A binder for the DUF3509 domain-containing protein of Pseudomonas has to solve a problem of mixed chemistry. The site spans helical surface and neighbouring strand, where leucines and phenylalanines lie among charged glutamates and arginines. Covering the nonpolar groups releases water favourably, but any polar group buried along with them needs a new partner. The binder considered here is a nanobody of 124 residues. Its structures and all changes in its binding come from computational prediction, and none is measured at the bench.

The target sequence is: MSPERIAEILEQYLPFYECRISREADGQLTLHFDSRVTTRTHFTIPGVQPELITSEPAVRALSRALGNEFALVRAGQRRAPQVAAFGLHQGR

The starting nanobody is: QVKLEESGGGLVQAGGSLRLSCAASERTSNIFAMAWFRQAPGAEREFVAVISTDDGDTYYADSVKGRFTISRDNAKVTVYLQMNNLKREDTAVYFCAVLMLRRGGGRFKLIDYWGQGTQVTVSS

Here is the predicted structure of the unmutated complex.
Amino acid sequence: MSPERIAEILEQYLPFYECRISREADGQLTLHFDSRVTTRTHFTIPGVQPELITSEPAVRALSRALGNEFALVRAGQRRAPQVAAFGLHQGR
Amino acid sequence: QVKLEESGGGLVQAGGSLRLSCAASERTSNIFAMAWFRQAPGAEREFVAVISTDDGDTYYADSVKGRFTISRDNAKVTVYLQMNNLKREDTAVYFCAVLMLRRGGGRFKLIDYWGQGTQVTVSS
């Protein structure tokens, strides 16, 4: 799957962001996201191995995880290094 | 560092079922997805199934949809693959993987850990 196709899928699931992918010297990818609605909001995900995102289903799962993380950072709702909305809320 | 231990592989007749398990060595809330991949001899590793840890959404490769079910145990960092109606084409080494996002210094880092793999052999 080409980096351009990966970026298209990511933007499909993250419509408030422009996605750009750059290739590192060792063949790993860096994903860049710029918010379309919030000025100066930029996120990067370096060191992505291409084999993790070679299928459309894998890119969709990543898109949902990134969307959740981006939303939490924007809202300022992250309370600990471990994300409270994931896995740690076990019946109380 | 997360270590992954897969189990449940083996030899099974076509039409049969197997359940794979993969346990992570430590709990961490940083895991955003758990997945299964497989690799047949001479082929590239291919995606099988993924589960999101935040809302439990699942996605499947077309070749296994309707036959395989991915699930997880929230109390333990354990992912399962229930494989039904197995076919010879399902013969492969199955790898579990966990994907993590870590925020450090204003950036996100994607981190992947992989198990050693478990052999599934489907006889005709």
């Amino acid at each position: 799957m080409s980096p351009e196709r990966i970026a298209e899928i990511l933007e499909q699931y993250l419509p408030f962001y422009e996605c750009r992918i750059s290739r590192e010297a060792d063949g790993q990818l860096t994903l860049h996201f710029d918010s379309r609605v919030t000025t100066r909001t930029h996120f990067t995900i370096p060191g992505v191995q291409p084999e993790l995102i070679t299928s459309e289903p894998a890119v969709r799962a990543l898109s949902r995880a990134l969307g959740n993380e981006f939303a939490l950072v924007r809202a300022g709702q992250r309370r600990a290094p471990q994300v409270a909305a994931f896995g740690l809320h076990q019946g109380r | 560092q997360v270590k992954l231990e897969e189990s449940g592989g083996g030899l099974v007749q076509a039409g049969g079922s197997l359940r794979l398990s993969c346990a992570a060595s430590e709990r961490t809330s940083n895991i955003f997805a758990m997945a299964w991949f497989r690799q047949a001899p001479g082929a590239e590793r291919e995606f099988v199934a993924v589960i999101s840890t935040d809302d439990g959404d699942t996605y499947y490769a077309d070749s296994v949809k309707g036959r395989f079910t991915i699930s997880r145990d929230n109390a333990k960092v354990t992912v399962y693959l229930q494989m039904n109606n197995l076919k010879r084409e399902d013969t492969a080494v199955y790898f579990c993987a966990v994907l993590m996002l870590r925020r450090g210094g204003g950036r996100f880092k994607l981190i992947d850990y992989w198990g050693q793999g478990t052999q599934v052999t489907v006889s005709s």

Residues are numbered sequentially along each chain, without an antibody numbering scheme. Substitutions are always in the binder, and each mutant is made from and compared with the best design so far, called the reference. In the starting model, CDR3 lies against the target's strand and nonpolar helical residues, while CDR2 meets the helix around target Arg64.

The first mutant carries Phe108Tyr in CDR3, where the phenylalanine packs against target Phe43, Glu69, Phe70 and Val73 and shares a backbone hydrogen bond with Thr44. If this substitution is introduced, binding is predicted to stay about the same. The pose shifts, and the tyrosine hydrogen-bonds to target Glu69 and reaches Ile45 and Pro81, but gives up Val73 and the Thr44 bond. Gains and losses plausibly cancel, and the starting design remains the reference.

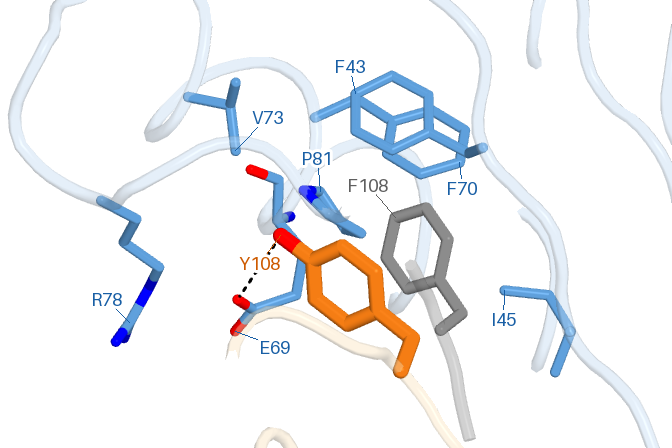
Phe108Tyr, with the old binder laid onto the new pose, showing the old side chain in gray, the new one in orange and target residues including Phe43, Glu69 and Phe70 in blue. In every panel, a dashed line is a polar contact in that particular model; the description keeps to bonds found in a majority of the models.

Val50Pro alters a CDR2 residue that rests on target Ala61. For binding, the substitution is predicted to be harmful, and the mutant cannot be placed reliably on the target. Proline lacks an amide hydrogen and restricts the backbone, so it may distort the strand leading into CDR2.

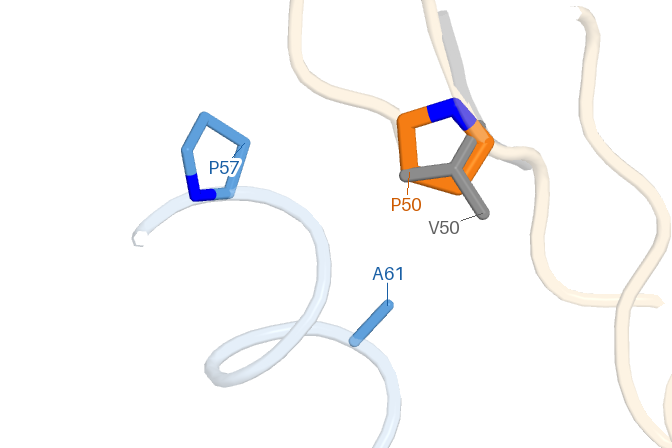
Val50Pro, laid onto the earlier pose, beside target Pro57 and Ala61.

The next mutant combines Tyr59Phe, Phe108Ser and Asp112Tyr. In the reference, Tyr59 of CDR2 lies against target Arg60 and Arg64, Phe108 sits among Phe43, Phe70 and their neighbours, and Asp112 of CDR3 touches target Leu52. In the model, the combination appears to compromise binding, and no dependable pose emerges. Loss of the ring at 108 is a reasonable suspect, although the three effects cannot be separated.

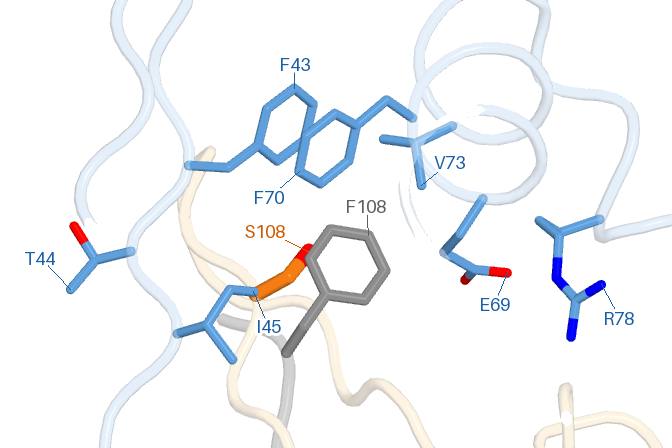
Phe108Ser among target residues including Phe43, Thr44, Phe70 and Val73.

Thr53Ile changes a CDR2 residue with no persistent target contact, and its companion Leu110Tyr replaces a CDR3 leucine that touches target Val48. This variant is expected to bind less strongly. Its placement is too uncertain for contacts to explain the loss or assign it to either substitution.

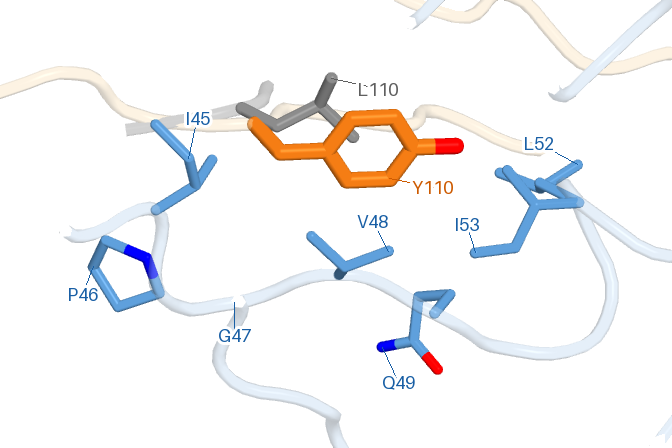
Leu110Tyr near target Ile45, Val48 and Leu52.

Gly106Asn adds a side chain at a CDR3 position that makes no lasting contact. With this substitution, binding is predicted to improve. Asn106 hydrogen-bonds to the backbone of target His42, lies against Phe43 and pairs its own backbone with that of Thr44. An exposed strand offers ready hydrogen-bond partners, and asparagine probably helps fasten the loop along it. This mutant becomes the reference.

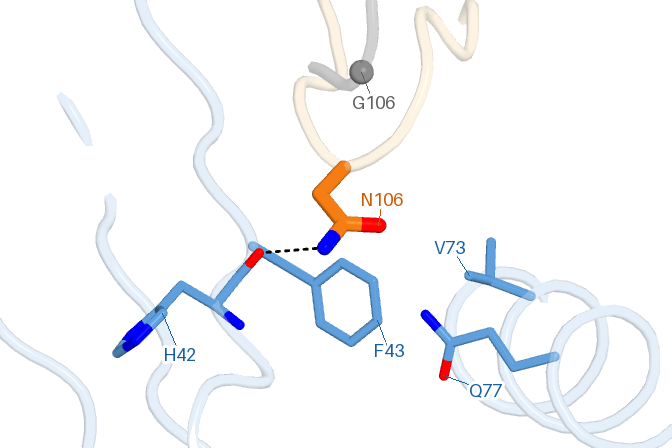
Gly106Asn beside target His42 and Phe43.

Asn30Gly in CDR1 and Ser52Leu in CDR2 both replace residues that lack a stable contact with the target. For computed binding, the pair is beneficial. Gly30 still makes no contact, whereas the binder's new Leu52 packs against target Arg64, and binder Val50 loses touch with Ala61. The hydrocarbon stem of arginine is a suitable surface for leucine, which may explain the gain, though an indirect effect of the glycine is possible. Both substitutions are carried forward.

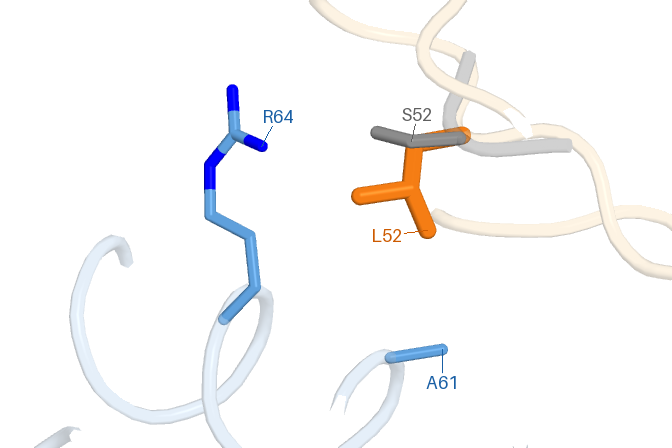
Ser52Leu next to target Ala61 and Arg64.

Leu99Phe, Leu101Asn and Asn106Arg are introduced together in CDR3. The outgoing leucines touch target Leu52 and Leu66, respectively, and Asn106 lies along Phe43 and Thr44. The three appear to compromise predicted binding severely, leaving no trustworthy pose. Crowding at 99, polarity at 101 and disturbed strand pairing at 106 could each contribute.

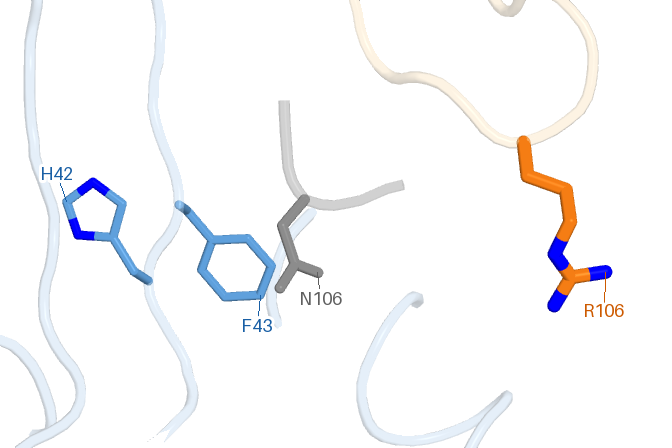
Asn106Arg, laid onto the earlier pose, beside target His42 and Phe43.

Tyr59Arg and Phe108Glu exchange two rings for charges, the first now resting on target Ala61 and the second on Phe43, Glu69, Phe70 and Val73. The variant is expected to bind much less strongly. It adopts a different pose, with Arg59 near target Arg36 and Thr39, and Glu108 in a salt bridge with Arg74. A carboxylate is probably ill suited to a nonpolar patch bordered by Glu69, although the change at 59 may share responsibility.

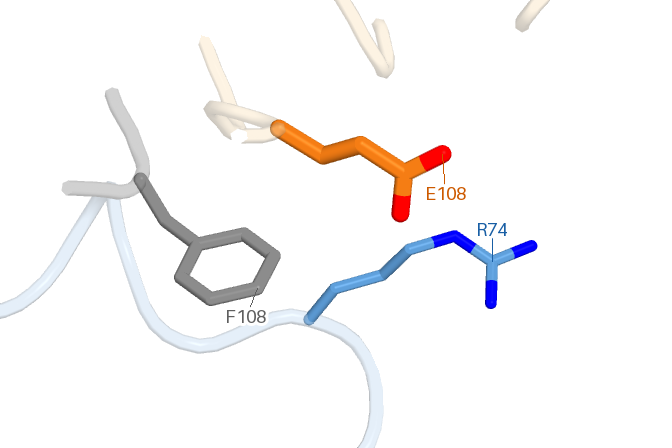
Phe108Glu, with the old binder laid onto the new pose, beside target Arg74.

Another mutant brings together Asp54Ser in CDR2 with Lys109Thr and Asp112Ala in CDR3. Asp54 hydrogen-bonds to target Asn68, Lys109 has no regular partner, and Asp112 lies against target Leu52. If all three are introduced, binding is predicted to improve greatly. Ser54 only grazes target Arg64 and Asn68, Thr109 makes no contact, and Ala112 keeps the contact with Leu52. Elsewhere, binder Val50 regains Ala61, Leu110 reaches Leu62 and Trp114 meets Glu51. Removing a carboxylate from beside a leucine, and near target Glu51, may let the surfaces settle closer, but no substitution is tested alone. All three enter the reference.

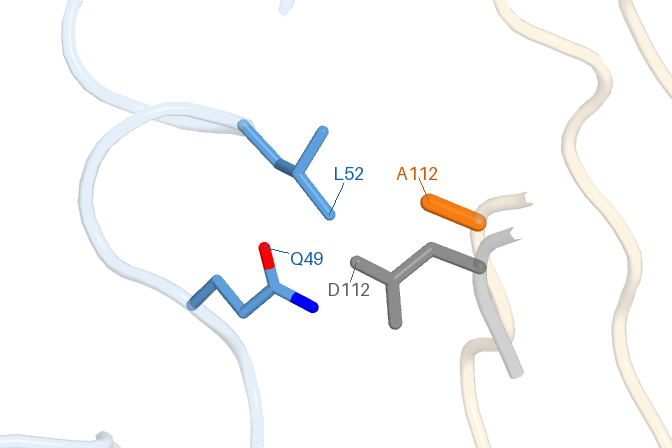
Asp112Ala beside target Gln49 and Leu52.

Asp57Ser and Leu110Tyr replace a CDR2 aspartate that forms a salt bridge with target Arg64 and a leucine that now contacts target Val48, Leu52 and Leu62. For predicted binding, the pair is inconsequential, and the reference stands. Ser57 hydrogen-bonds to Arg64, while Tyr110 retains all three nonpolar contacts and bonds to the backbone of target Leu52. Tyrosine can evidently fit here, so the earlier loss with Leu110Tyr may reflect Thr53Ile or the different background.

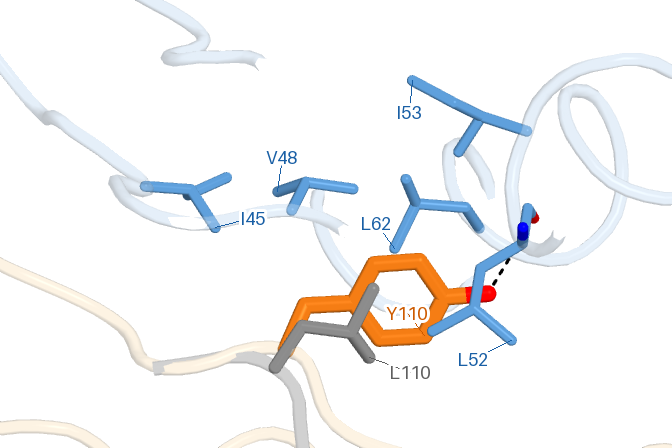
Leu110Tyr among target residues including Val48, Leu52 and Leu62.

Arg107Tyr changes a CDR3 residue that leans on target Pro46. In the model it appears to be neutral and is not retained. The ring touches both Pro46 and Thr44, while binder Trp114 loses its contact with Glu51. This position seems to offer modest packing that does not depend on a positive charge.

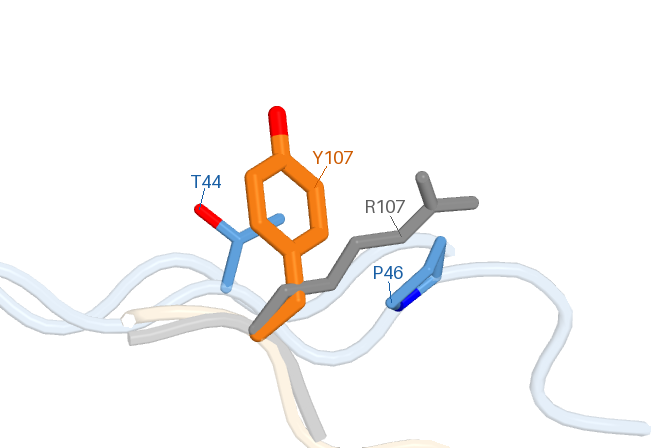
Arg107Tyr against target Thr44 and Pro46.

Ser54Tyr, Tyr59Phe and Phe108Asp are then combined. Ser54 is only marginally engaged, Tyr59 covers target Pro57, Arg60 and Ala61 and hydrogen-bonds to Arg64, and Phe108 holds Phe43, Glu69, Phe70 and the Thr44 backbone. This variant is expected to bind far less strongly. In a shifted pose, Tyr54 meets target Asn68, Phe59 packs without its hydrogen bond, and Asp108 merely brushes Ile45 and Pro46. The salt bridge from binder Arg45 to target Glu51 also disappears. The result again suggests a need for a ring at 108, without isolating it.

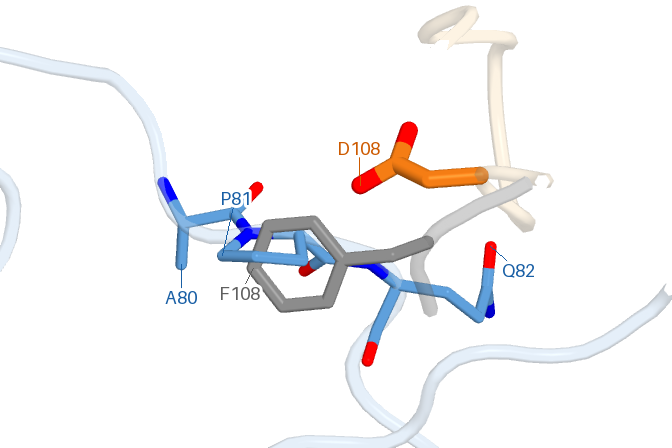
Phe108Asp, with the old binder laid onto the new pose, near target Ala80, Pro81 and Gln82.

Asp57Ser returns with Arg107Thr, replacing the residues that pair with target Arg64 and lean on Pro46. With both introduced, binding is predicted to stay about the same, and neither is kept. Ser57 scarcely reaches Arg64, whereas Thr107 keeps Pro46 and hydrogen-bonds to Thr44. Binder Val50 and Leu52 lose Ala61, and Tyr59 loses its bond to Arg64. The salt bridge from 57 thus seems dispensable, unless the accompanying substitution compensates in both mutants.

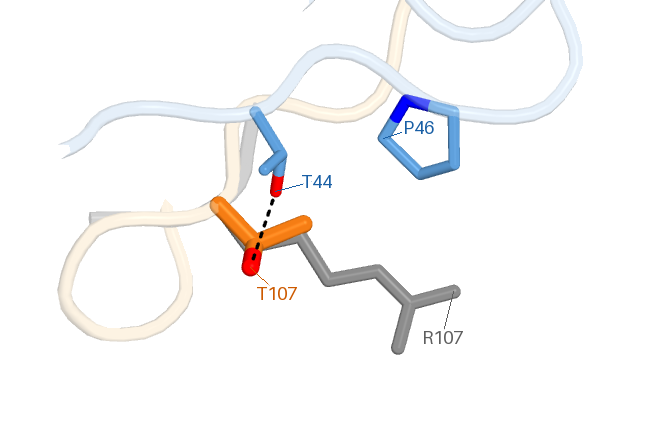
Arg107Thr beside target Thr44 and Pro46.

Leu52Trp and Leu101Ile alter binder leucines that pack, respectively, on target Ala61 and Arg64 and on Ala65 and Leu66. For computed binding, the pair is very harmful. Trp52 keeps the same partners, but Ile101 touches Glu69 instead. Binder Tyr59 moves its hydrogen bond from Arg64 to Arg60, and Arg45 loses its salt bridge with Glu51. Either the bulky indole or the branching of isoleucine close to the backbone could spoil a close fit against the helix.

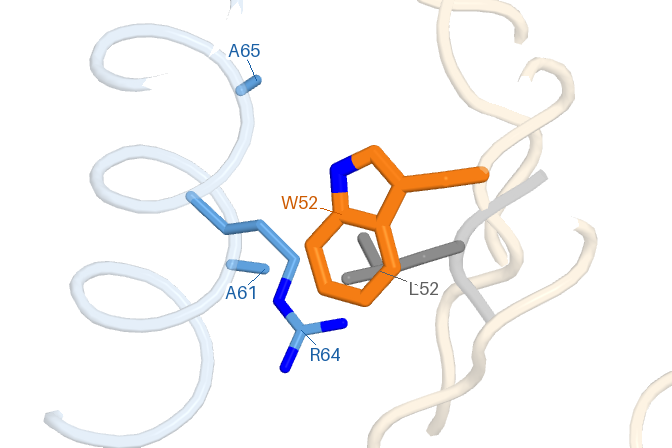
Leu52Trp against target Ala61, Arg64 and Ala65.

Thr28Ile, at a CDR1 position with no sustained contact, accompanies Leu52Ser, which replaces the binder leucine lying on target Ala61 and Arg64. Together they appear to compromise modelled binding sharply. Ile28 remains unengaged, Ser52 hardly reaches Ala61, and binder Phe47 loses target Ala58. Lost packing at 52 is the likelier cause, in keeping with the earlier gain when leucine arrived, though neither comparison changes that position alone.

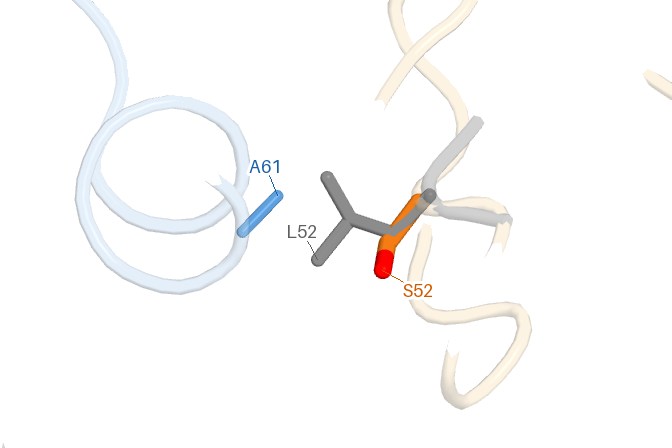
Leu52Ser, with the old binder laid onto the new pose, beside target Ala61.

Leu101Glu acts alone on the CDR3 residue that covers target Ala65 and Leu66. The variant is expected to bind much less strongly, and it has no reliable pose. Glutamate would bring a charge onto nonpolar surface close to target Glu69. Since the mutants containing asparagine or isoleucine here also fare poorly, both the hydrophobicity and the shape of leucine may matter.

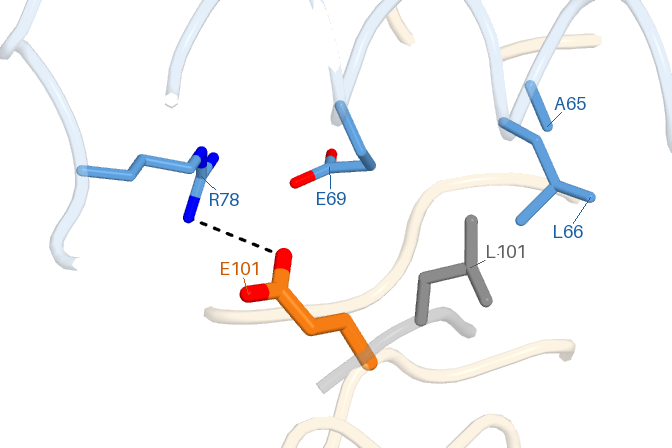
Leu101Glu near target Ala65, Leu66 and Glu69.

Arg102Leu changes the adjacent CDR3 residue, which has no consistent target contact. If it is introduced, binding is predicted to be about the same. The leucine finds no partner either, which probably explains the indifference, and the reference is unchanged.

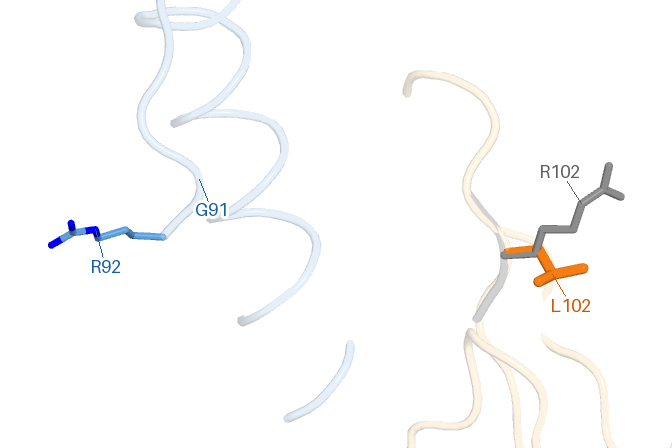
Arg102Leu with target Gly91 and Arg92.

Ser29Asn, at an unengaged CDR1 position, is paired with Leu110Ile, where the leucine contacts target Val48, Leu52 and Leu62. For predicted binding, these substitutions make little difference and are not kept. Asn29 makes no contact, and Ile110 packs on target Ile45 and Leu62. Binder Leu101 trades Ala65 for Glu69, and binder Val50 and Leu52 leave Ala61. The patch facing 110 seems broad enough to accept several hydrophobic shapes.

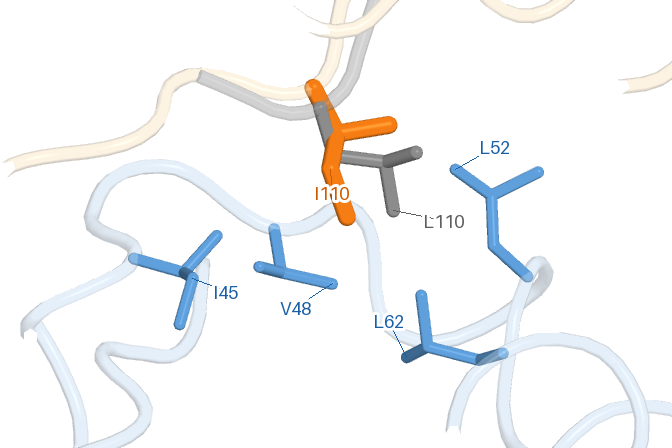
Leu110Ile among target Ile45, Val48, Leu52 and Leu62.

The best design overall carries Asn30Gly, Ser52Leu, Asp54Ser, Gly106Asn, Lys109Thr and Asp112Ala. It is predicted to bind far better than the starting nanobody, with a confidently modelled interface.

Its sequence is: QVKLEESGGGLVQAGGSLRLSCAASERTSGIFAMAWFRQAPGAEREFVAVILTSDGDTYYADSVKGRFTISRDNAKVTVYLQMNNLKREDTAVYFCAVLMLRRGGNRFTLIAYWGQGTQVTVSS

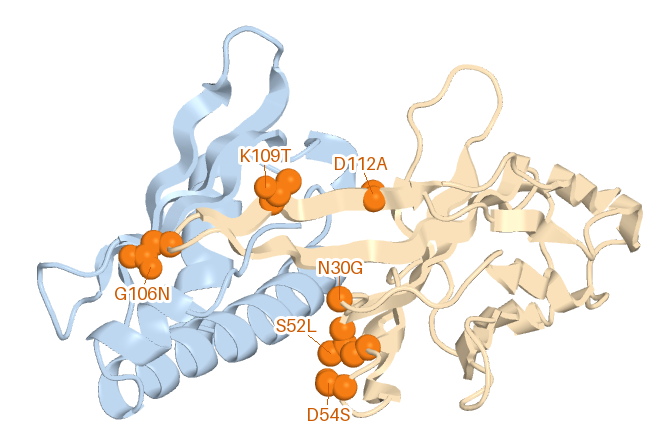
The final complex, with the target in pale blue, the binder in pale orange and the side chains that differ from the start as orange spheres.

For this target, the predictions favour a CDR3 that combines backbone pairing with nonpolar packing. Asparagine at binder position 106 engages target His42 to Thr44, an aromatic ring at 108 covers Phe43 and Phe70, and leucine at 101 fits against Ala65 and Leu66. Position 110 suits a sizeable hydrophobic residue, and alanine at 112, obtained together with Ser54 and Thr109, suits the surface of target Leu52. In CDR2, the models favour leucine at 52 against target Ala61 and Arg64, with Tyr59 and the aspartates at 55 and 57 supplying polar partners for that arginine. Framework Phe37, Arg45, Phe47 and Trp114 complete the interface around target Glu51 to Ala58.

Binder positions 57, 102 and 107 appear tolerant. The predictions argue most directly against glutamate at 101 and proline at 50. On the less direct evidence of combined mutants, they also disfavour serine or an acidic residue at 108, asparagine or isoleucine at 101, and side chains much smaller or larger than leucine at 52.